# Tuning an antibody Fv against the copper chaperone PCu(A)C

Target sequence: MRRVLLALGLAAACTGSDPLLERVRSAEVTIGDLDVARAYALPPFTDAPMPLYLTVTNRGATADTLVAVRGGEGFPAPMMHGSGMGMLDALPVPAGGALRLEPGALHLMFDPPLPPVARGDSIAVTLTFRRAGSVTIWAPVIGYDEVDAVREE

Starting Fv: VH: EVQLVESGGDLVKPGGSLKLSCAASGFSLSDDHMSWVRQTPDKRLEWVATIAMFRDRTYYPDTVKGRFTISRDNAKNTLYLQMSSLKSEDTAMYYCTRIPLGVPHPTGSFDYWGQGTSVTVSS VL: NIMMTQSPSSLAVSAGEKVTMNCKSSQSLYYNFTELNLLAWYQQKPGQSPKLLIYWASKRYSGVPDRFTGSGSGTDFTLTISSVQTEDLAVYYCHQILDFKLLTFGGGTKLEIK

Structure prediction before any mutation:
Amino acid sequence: MRRVLLALGLAAACTGSDPLLERVRSAEVTIGDLDVARAYALPPFTDAPMPLYLTVTNRGATADTLVAVRGGEGFPAPMMHGSGMGMLDALPVPAGGALRLEPGALHLMFDPPLPPVARGDSIAVTLTFRRAGSVTIWAPVIGYDEVDAVREE
Amino acid sequence: EVQLVESGGDLVKPGGSLKLSCAASGFSLSDDHMSWVRQTPDKRLEWVATIAMFRDRTYYPDTVKGRFTISRDNAKNTLYLQMSSLKSEDTAMYYCTRIPLGVPHPTGSFDYWGQGTSVTVSS
Amino acid sequence: NIMMTQSPSSLAVSAGEKVTMNCKSSQSLYYNFTELNLLAWYQQKPGQSPKLLIYWASKRYSGVPDRFTGSGSGTDFTLTISSVQTEDLAVYYCHQILDFKLLTFGGGTKLEIK
């Protein structure tokens, strides 16, 4: 009677139980009124840029602005980029709202050359906000076929 | 809807020059790597040039390096291929194509192709 | 550079039959960092430009019918059409994306419908 639901549930449970993907879903850091969460990167194809995605939620009454991003040891500073907007110098974080870096929209881009990057690695990014200051989050590197499993709605 | 429309193909003499254009709609050229691929009369496909989405880095095979230049005008959403020192071996249908890298399903593969523009290099 | 060899060069079948065509690369297309086989298949119908069918060796592109299946790994890859339709008349190309500085294609397999 409910065996079809169990089969569908098992498929979703297998995807949802991957420890790497759970680290993406559950990881966050806080600075002031800002939460930085759901950071992940994709392994670059040969000589291609590496994208990195995350969400910044602002629970405060005052807007902030992401004004700089730095990479970890051995990585260049990534650039802020938007689909249809090009490279950007700063990204607003609205009061009571969010800055969402997502595939097909706003994102961070590491320009080659890069150290080798594979699924399961972690990429450090340090975000500098005009008001809140600087905070570092570690972005797990996930596979291209795993993006839909970690995407926010 | 994504569309790529090539133009500028012509009959030219060996040693001549030609500039191909590719008008893009339904996406911004600045968001993806863009390429030219040609199909020779024997139906073989040969990659010709790529311009990166980022910092306008360009890549060419040795067969065209130094003779062909890929470029783009993001304001016009148009990709170009400047060809010079043309040879009979450059006779082909030239396609503009996209390599999606920043979309939800970045395939690393040529997901959209234009209709092509024909180049004939003959005495 | 990575050489791509397709076989057979052509074949003819009746509608409804199963078709298998092969693609071999001169080196492995398995890329450790992505854990993917970086091979794509394209379909080119008469008078049309190529269209993406399969990427990552086995993943169907959006809108591609279930009768198209990509398989294989490393250096040996297969495109299978489980029940050929008349609209499947085309040339099929394989393509490696492991080396973005020198992208290469197979010579194609022409499928004809009797």

The target was PCu(A)C from a Gemmatimonadota bacterium, possibly one domain of it. Antibody residues are marked HC (heavy chain) or LC (light chain), and unmarked residues belong to the target. Numbering runs sequentially along each chain, not by an antibody scheme.

The starting Fv straddled the target loop from Pro43 to Pro49. Its HC reached Ser83, Met109 and Asp111, while its LC covered Phe45, Arg119 and the helix residue Tyr144. All structures and outcomes here were computed, and none was confirmed by experiment.

## 1. HC G102Y/LC F33G

HC Gly102, in CDR-H3, only grazed Gly104. LC Phe33, in CDR-L1, lay against Pro116, Val117 and Ala118 and shared a backbone hydrogen bond with Arg119. The pair was evaluated for its predicted effect on binding, and the call was favorable, so both were kept.

HC Tyr102 packed against Pro49, Pro51, His107 and Met109 and formed a backbone hydrogen bond with Gly104, while LC Gly33 retained only faint contacts. An aromatic ring suits a surface of prolines and methionine, although neither mutation was tested alone.

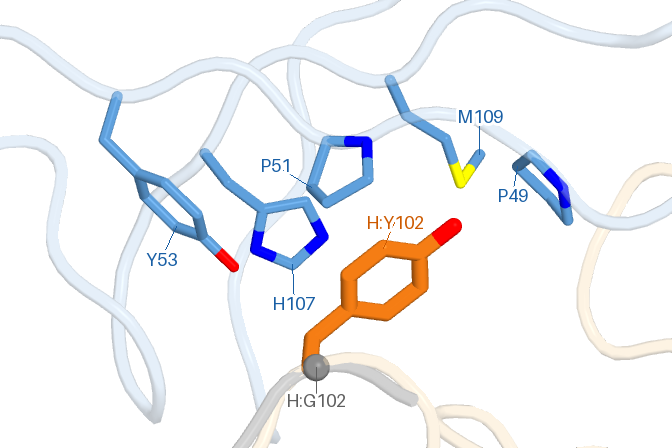
HC G102Y beside Pro49, Pro51, His107 and Met109, with the old side chain gray, the new one orange and target residues blue. Dashes in these pictures mark polar contacts in a single prediction; the text goes by what most predictions agree on, which may be fewer bonds.

## 2. HC D31K

HC Asp31, in CDR-H1, touched Ser83 and hydrogen-bonded to the Gly84 backbone. The thing to know about this mutation is that it greatly weakened the predicted interaction.

No reliable pose emerged. A long, positive lysine was probably a poor substitute for a short hydrogen-bond acceptor beside this loop.

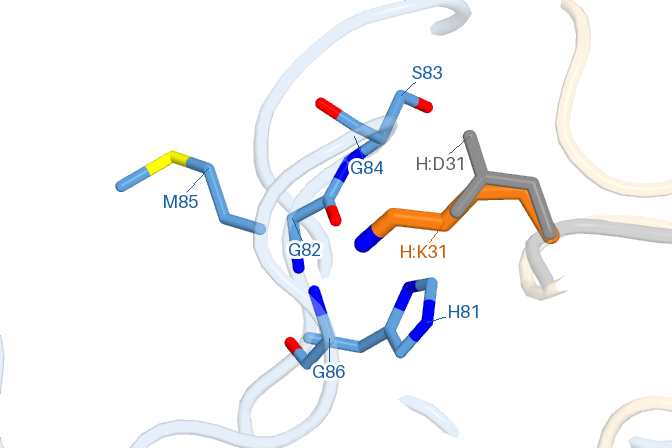
HC D31K laid onto the earlier pose, beside the target stretch from His81 to Gly86.

## 3. HC F54S/LC L38P

HC Phe54, in CDR-H2, rested on Pro49 and Asp111, and LC Leu38, in CDR-L1, on Phe45. With these mutations, the Fv ranked below the best design so far in predicted binding.

The pose shifted. HC Ser54 hydrogen-bonded to the Asp47 backbone and touched Pro112, while LC Pro38 made no lasting contact. The new polar contacts apparently did not repay the lost hydrophobic packing.

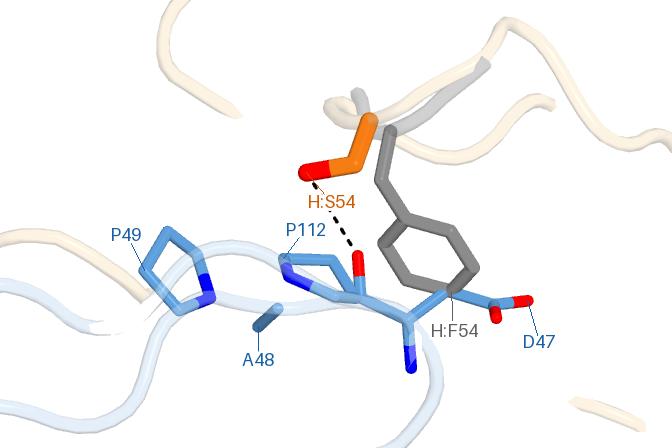
HC F54S near Asp47, Pro49 and Pro112, with the old binder laid onto the new pose.

## 4. HC F54D/P104D/P106F/LC G33D

HC Phe54 contacted Pro49 and Asp111, HC Pro104 met target Pro103 and Gly104, and HC Pro106 met Tyr144. LC Gly33 brushed Pro43 and Val117 through Arg119. This variant was predicted to bind far less strongly.

It could not be placed with confidence, so contacts offered no explanation. Stripping water from three new carboxylates may have been costly.

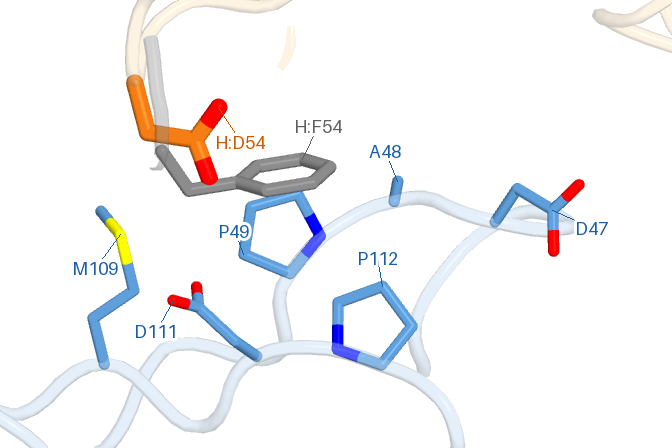
HC F54D with Pro49, Met109 and Asp111.

## 5. HC Y102R

HC Tyr102 covered Pro49, Pro51, His107 and Met109, its backbone bonded to Gly104. According to the structural model, arginine here sharply decreased binding.

HC Arg102 kept only the Met109 contact, and HC Pro104 lost target Pro103. This single mutation suggested that the largely nonpolar patch preferred a broad ring to a flexible, charged chain.

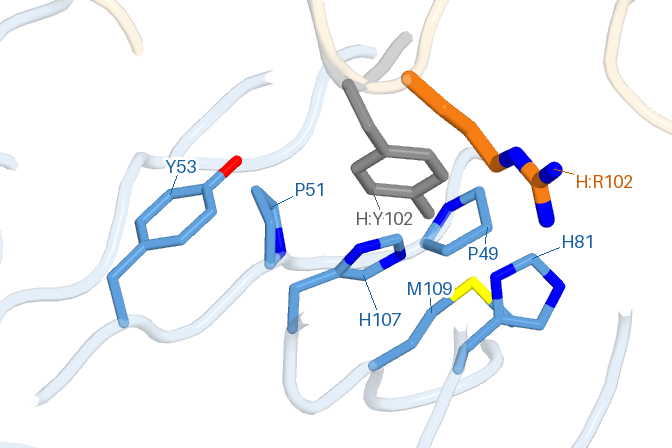
HC Y102R with Pro49, Pro51, His107 and Met109.

## 6. LC I97S

LC Ile97, in CDR-L3, had no consistent contact with the target. The computed call on binding was favorable, and the serine was carried forward.

LC Ser97 made no steady contact either. Elsewhere, HC His33 gained a hydrogen bond to the Thr46 backbone and joined HC Ala52 against Asp47, while the salt bridge from HC Arg55 to Asp111 was among the losses. The effect was presumably indirect, perhaps through how the loops settled together.

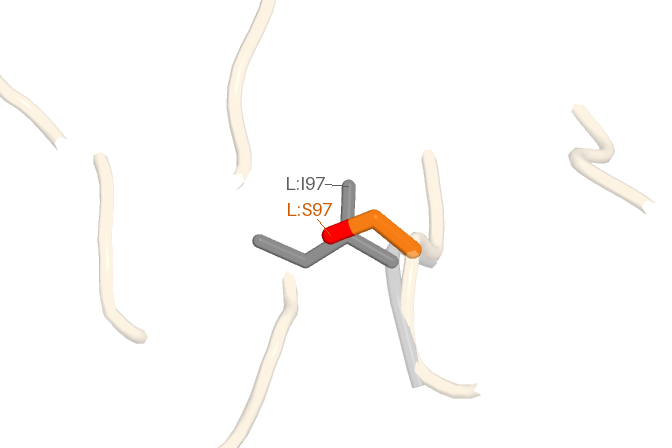
LC I97S with the old binder laid onto the new pose and no target residue near enough to draw.

## 7. HC A52Y/G108P

HC Ala52, in CDR-H2, sat against Asp47, and HC Gly108, in CDR-H3, skimmed Phe45. The main point about this pair is that it greatly weakened the modelled interaction.

HC Tyr52 reached Ala48 and HC Pro108 pressed on Phe45, but the pose moved. HC His33 lost Thr46 and Asp47, and HC Met53 lost Pro49. In this background, the added bulk may have displaced useful contacts.

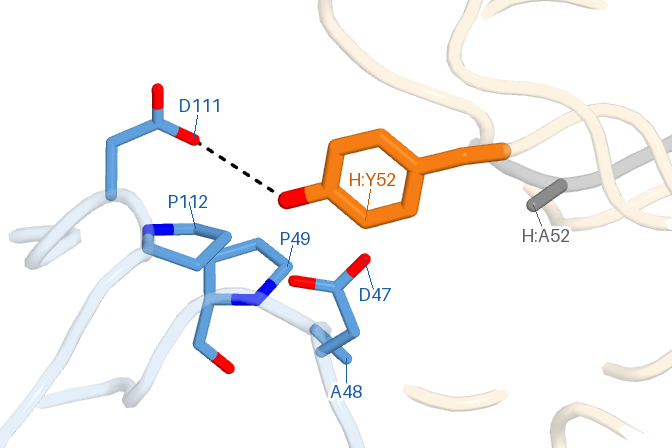
HC A52Y with Asp47, Ala48 and Pro49.

## 8. HC Y102R/V103S

HC Tyr102 now hydrogen-bonded to the Pro49 backbone and lay against Pro51 and Met109. HC Val103 touched target Pro103 and Val147. With both replaced, predicted binding fell far below that of the best design so far.

HC Arg102 contacted only His107, and HC Ser103 only target Pro103. As in trial 5, losing the ring's coverage was a likely cause, and a smaller neighbor did not rescue the arginine.

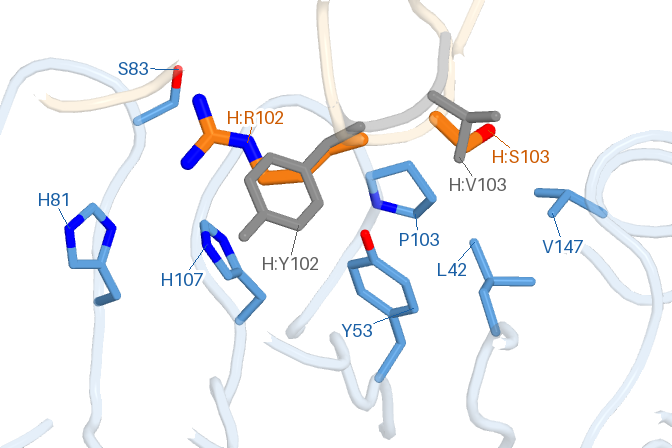
HC Y102R/V103S with target Tyr53, Pro103, His107 and Val147.

## 9. HC H33Y/Y102G/V103A/LC F100G

HC His33 held Thr46 and Asp47, HC Tyr102 engaged Pro49, Pro51 and Met109, and HC Val103 met target Pro103 and Val147. LC Phe100, in CDR-L3, lay on Phe45. The variant was expected to bind much less strongly.

Its position on the target was uncertain. Replacing two aromatic residues with glycine plausibly removed packing surface and loosened both CDR3 loops.

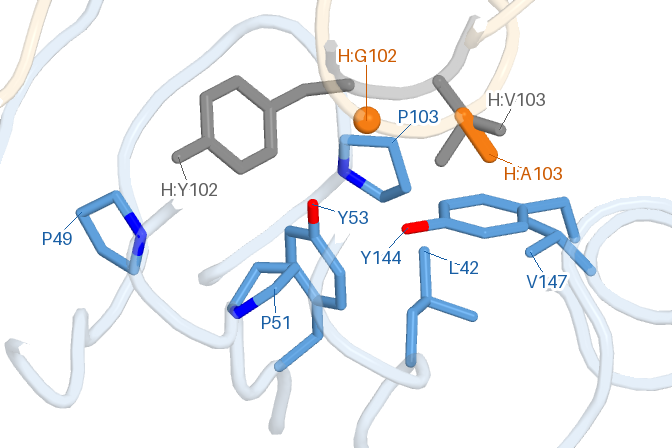
HC Y102G/V103A with target Pro49, Pro51, Pro103 and Val147.

## 10. HC H33Y/V103I/T107Y/LC F100L

HC His33, HC Val103 and LC Phe100 started with the same contacts as in trial 9, and HC Thr107 touched Phe45 and Tyr144. According to the model, these mutations decreased binding severely.

There was no trustworthy pose to inspect. Three larger HC side chains may have crowded the interface, but no single one could be blamed.

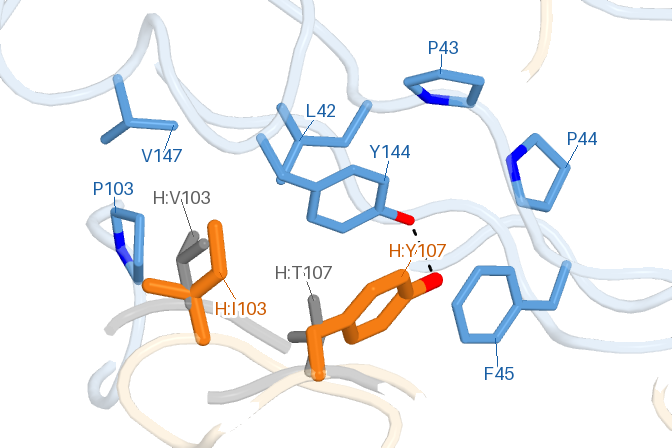
HC V103I/T107Y with target Phe45, Pro103, Tyr144 and Val147.

## 11. HC V103G

HC Val103 rested against target Pro103 and Val147. Glycine was evaluated here on its own, and the predicted effect on binding was unfavorable.

HC Gly103 made only glancing contact with Leu42, Pro103, Gly104 and Tyr144, and CDR-H2 lost packing against Asp47. In this setting, the contacts gained elsewhere seemingly did not make up for the missing side chain.

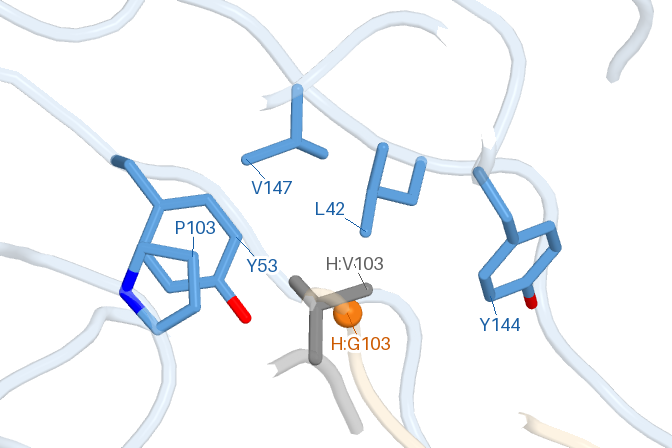
HC V103G with target Leu42, Pro103, Tyr144 and Val147.

## 12. HC A52Y/V103G/G108P/LC F100W

HC Ala52 touched Asp47, and HC Val103 touched target Pro103 and Val147. Phe45 lay against LC Phe100 and was just within reach of HC Gly108. The thing to know about this combination is that it strengthened the predicted interaction, so all four were kept.

HC Tyr52 spread across Thr46, Asp47 and Ala48, bonding to the Thr46 backbone. HC Gly103 formed a backbone hydrogen bond with target Gly104. HC Pro108 and LC Trp100 both met Phe45, and the tryptophan also packed against Thr46 and bonded to it through its own backbone.

The HC mutations had all lost in trials 7 and 11. Glycine's flexibility may have accommodated the larger residues, or the tryptophan may have tipped the balance; the trial did not separate these possibilities.

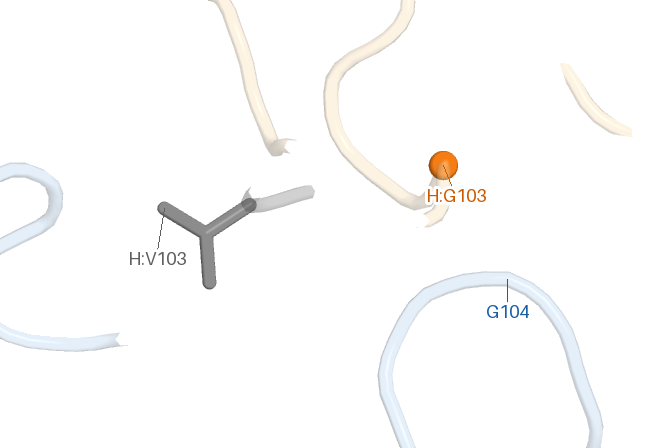
HC V103G beside target Gly104, with the old binder laid onto the new pose.

## 13. LC G33F/W100F

LC Gly33 shared a backbone hydrogen bond with Arg119, and LC Trp100 engaged Phe45 and Thr46. With both original phenylalanines restored, the Fv ranked below the best design so far in modelled binding.

LC Phe33 regained Pro116, Val117 and Ala118, but LC Phe100 touched only Phe45, and HC Tyr52 lost its packing against Thr46. A looser hold on Thr46 was a plausible cause, though either mutation could have contributed.

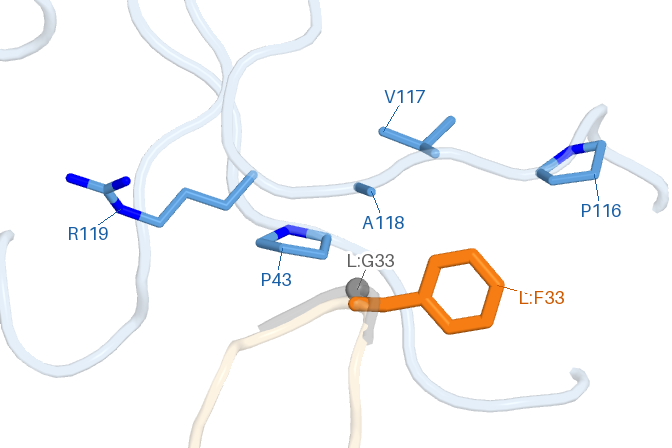
LC G33F with Pro116, Val117, Ala118 and Arg119.

## 14. LC W56K/K101N

LC Trp56, in CDR-L2, covered Tyr144 and Asp145. LC Lys101, in CDR-L3, touched Thr46 and formed a salt bridge with Asp47. This variant was predicted to bind far more weakly.

No dependable complex was obtained. Losing an aromatic face against the helix along with a charge pair at the loop could account for the drop.

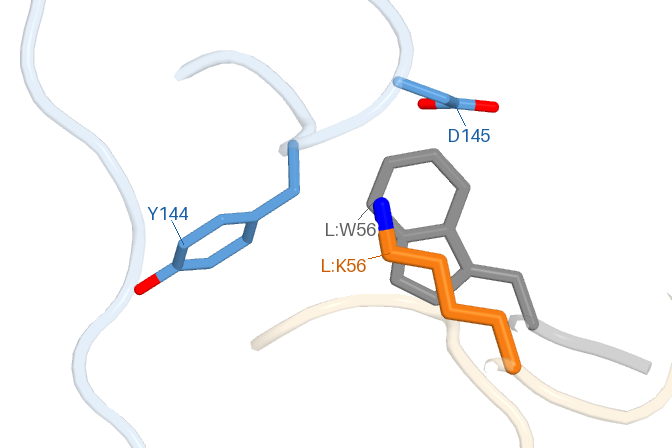
LC W56K with Tyr144 and Asp145.

## 15. HC D31Y/L101I/P104Y/LC L36Y

HC Asp31 hydrogen-bonded to Ser83 and Gly84, and HC Leu101 lay against Phe45 and Tyr144. HC Pro104 touched target Gly104 and bonded through its backbone to Arg151, while LC Leu36 met Asp145. According to the structural model, the set greatly decreased binding.

The pose was too uncertain to interpret. Three new tyrosines may have needed more room than these positions offered.

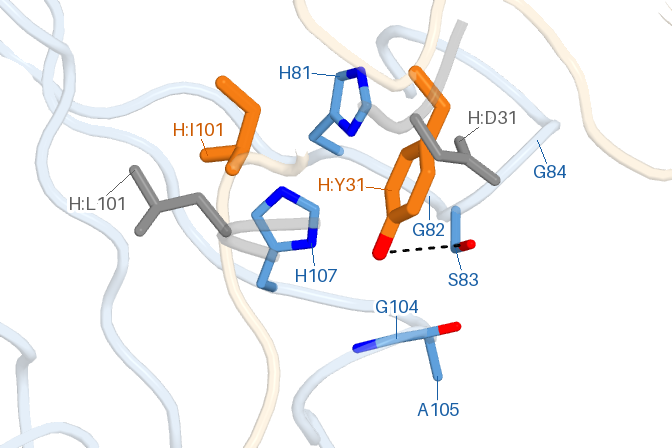
HC D31Y/L101I with target Ser83, Gly84, Gly104 and His107.

## 16. HC Y59P/LC S97N

HC Tyr59, in CDR-H2, hydrogen-bonded to Asp47, while LC Ser97 lightly brushed Phe45. The call on predicted binding was strongly unfavorable.

Neither replacement held a steady contact, and HC Tyr52 and LC Trp100 each lost an interaction with Thr46. Proline removed the hydroxyl available to Asp47 and may have distorted the backbone, though the asparagine could also have mattered.

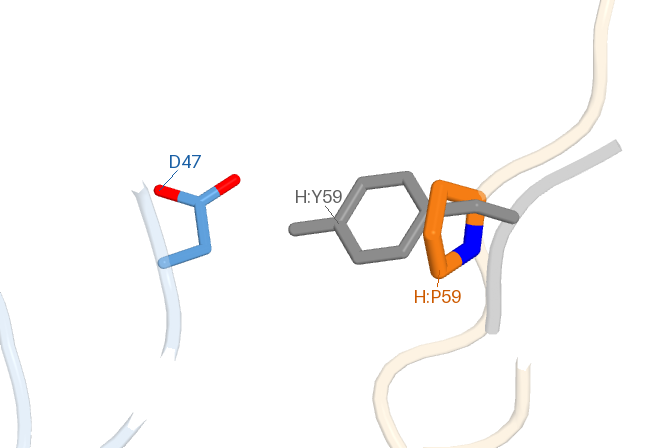
HC Y59P with Asp47.

## 17. HC S30L/D31S/Y59N/Y102L

HC Ser30 had no regular contact, HC Asp31 bonded to Ser83 and Gly84, and HC Tyr59 bonded to Asp47. HC Tyr102 engaged Pro49, Pro51, Gly104 and His107. The upshot of these mutations was a much weaker predicted interaction.

HC Leu30 reached Gly84, but HC Ser31 lacked the Ser83 hydrogen bond and HC Asn59 no longer held Asp47. HC Leu102 kept only Pro51 and the backbone bond to Gly104. The shorter side chains probably could not span the same gaps.

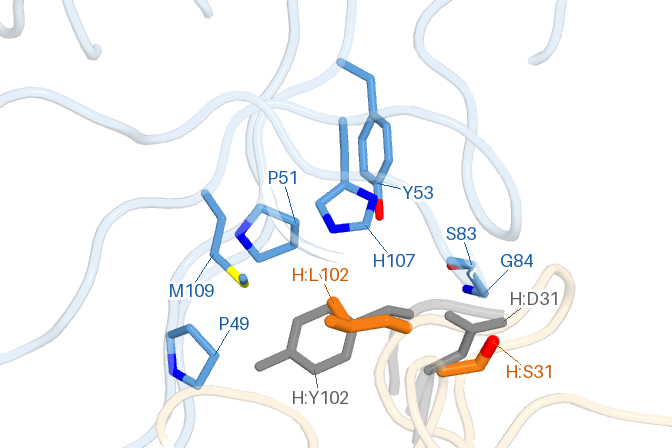
HC D31S/Y102L with Pro49, Pro51, Ser83, Gly84 and His107.

## What this target wants from a binder

The best design came from trial 12 and ranked far above the start in predicted binding, with a confidently modelled interface. It carried HC A52Y/G102Y/V103G/G108P and LC F33G/I97S/F100W.

Final Fv: VH: EVQLVESGGDLVKPGGSLKLSCAASGFSLSDDHMSWVRQTPDKRLEWVATIYMFRDRTYYPDTVKGRFTISRDNAKNTLYLQMSSLKSEDTAMYYCTRIPLYGPHPTPSFDYWGQGTSVTVSS VL: NIMMTQSPSSLAVSAGEKVTMNCKSSQSLYYNGTELNLLAWYQQKPGQSPKLLIYWASKRYSGVPDRFTGSGSGTDFTLTISSVQTEDLAVYYCHQSLDWKLLTFGGGTKLEIK

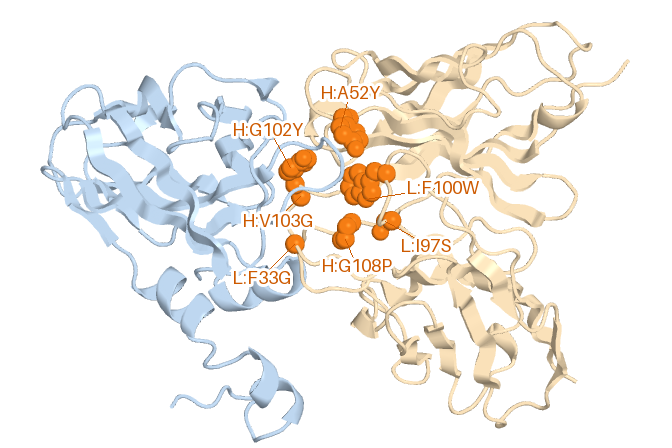
The whole final complex, with the target pale blue, the binder pale orange and side chains that differ from the start as orange spheres.

The predictions favored enclosing Phe45 and Thr46 with aromatic and nonpolar residues: HC Tyr52, HC Leu101, HC Pro108, LC Leu38 and LC Trp100. Further rings covered the neighboring surfaces, with HC Tyr102 on Pro49, Pro51 and His107, HC Phe54 on Met79, Met87 and Met109, and LC Trp56 on Tyr144.

Polar residues completed the favored interface. HC Asp31 bonded to Ser83 and Gly84, HC Tyr59 and LC Lys101 held Asp47, HC Arg55 and HC Arg57 paired with Asp111, and LC Glu35 paired with Arg119. Behind the contact surface, serine did better than isoleucine at LC 97.

The clearest things to avoid were lysine at HC 31 and arginine at HC 102, each tested alone. Variants that stripped rings from HC 54, HC 59, LC 56 or LC 100 also lost, though always alongside other mutations. HC Tyr52, HC Gly103 and HC Pro108 were favored only when combined with one another and LC Trp100, so the predictions support keeping those four as a set.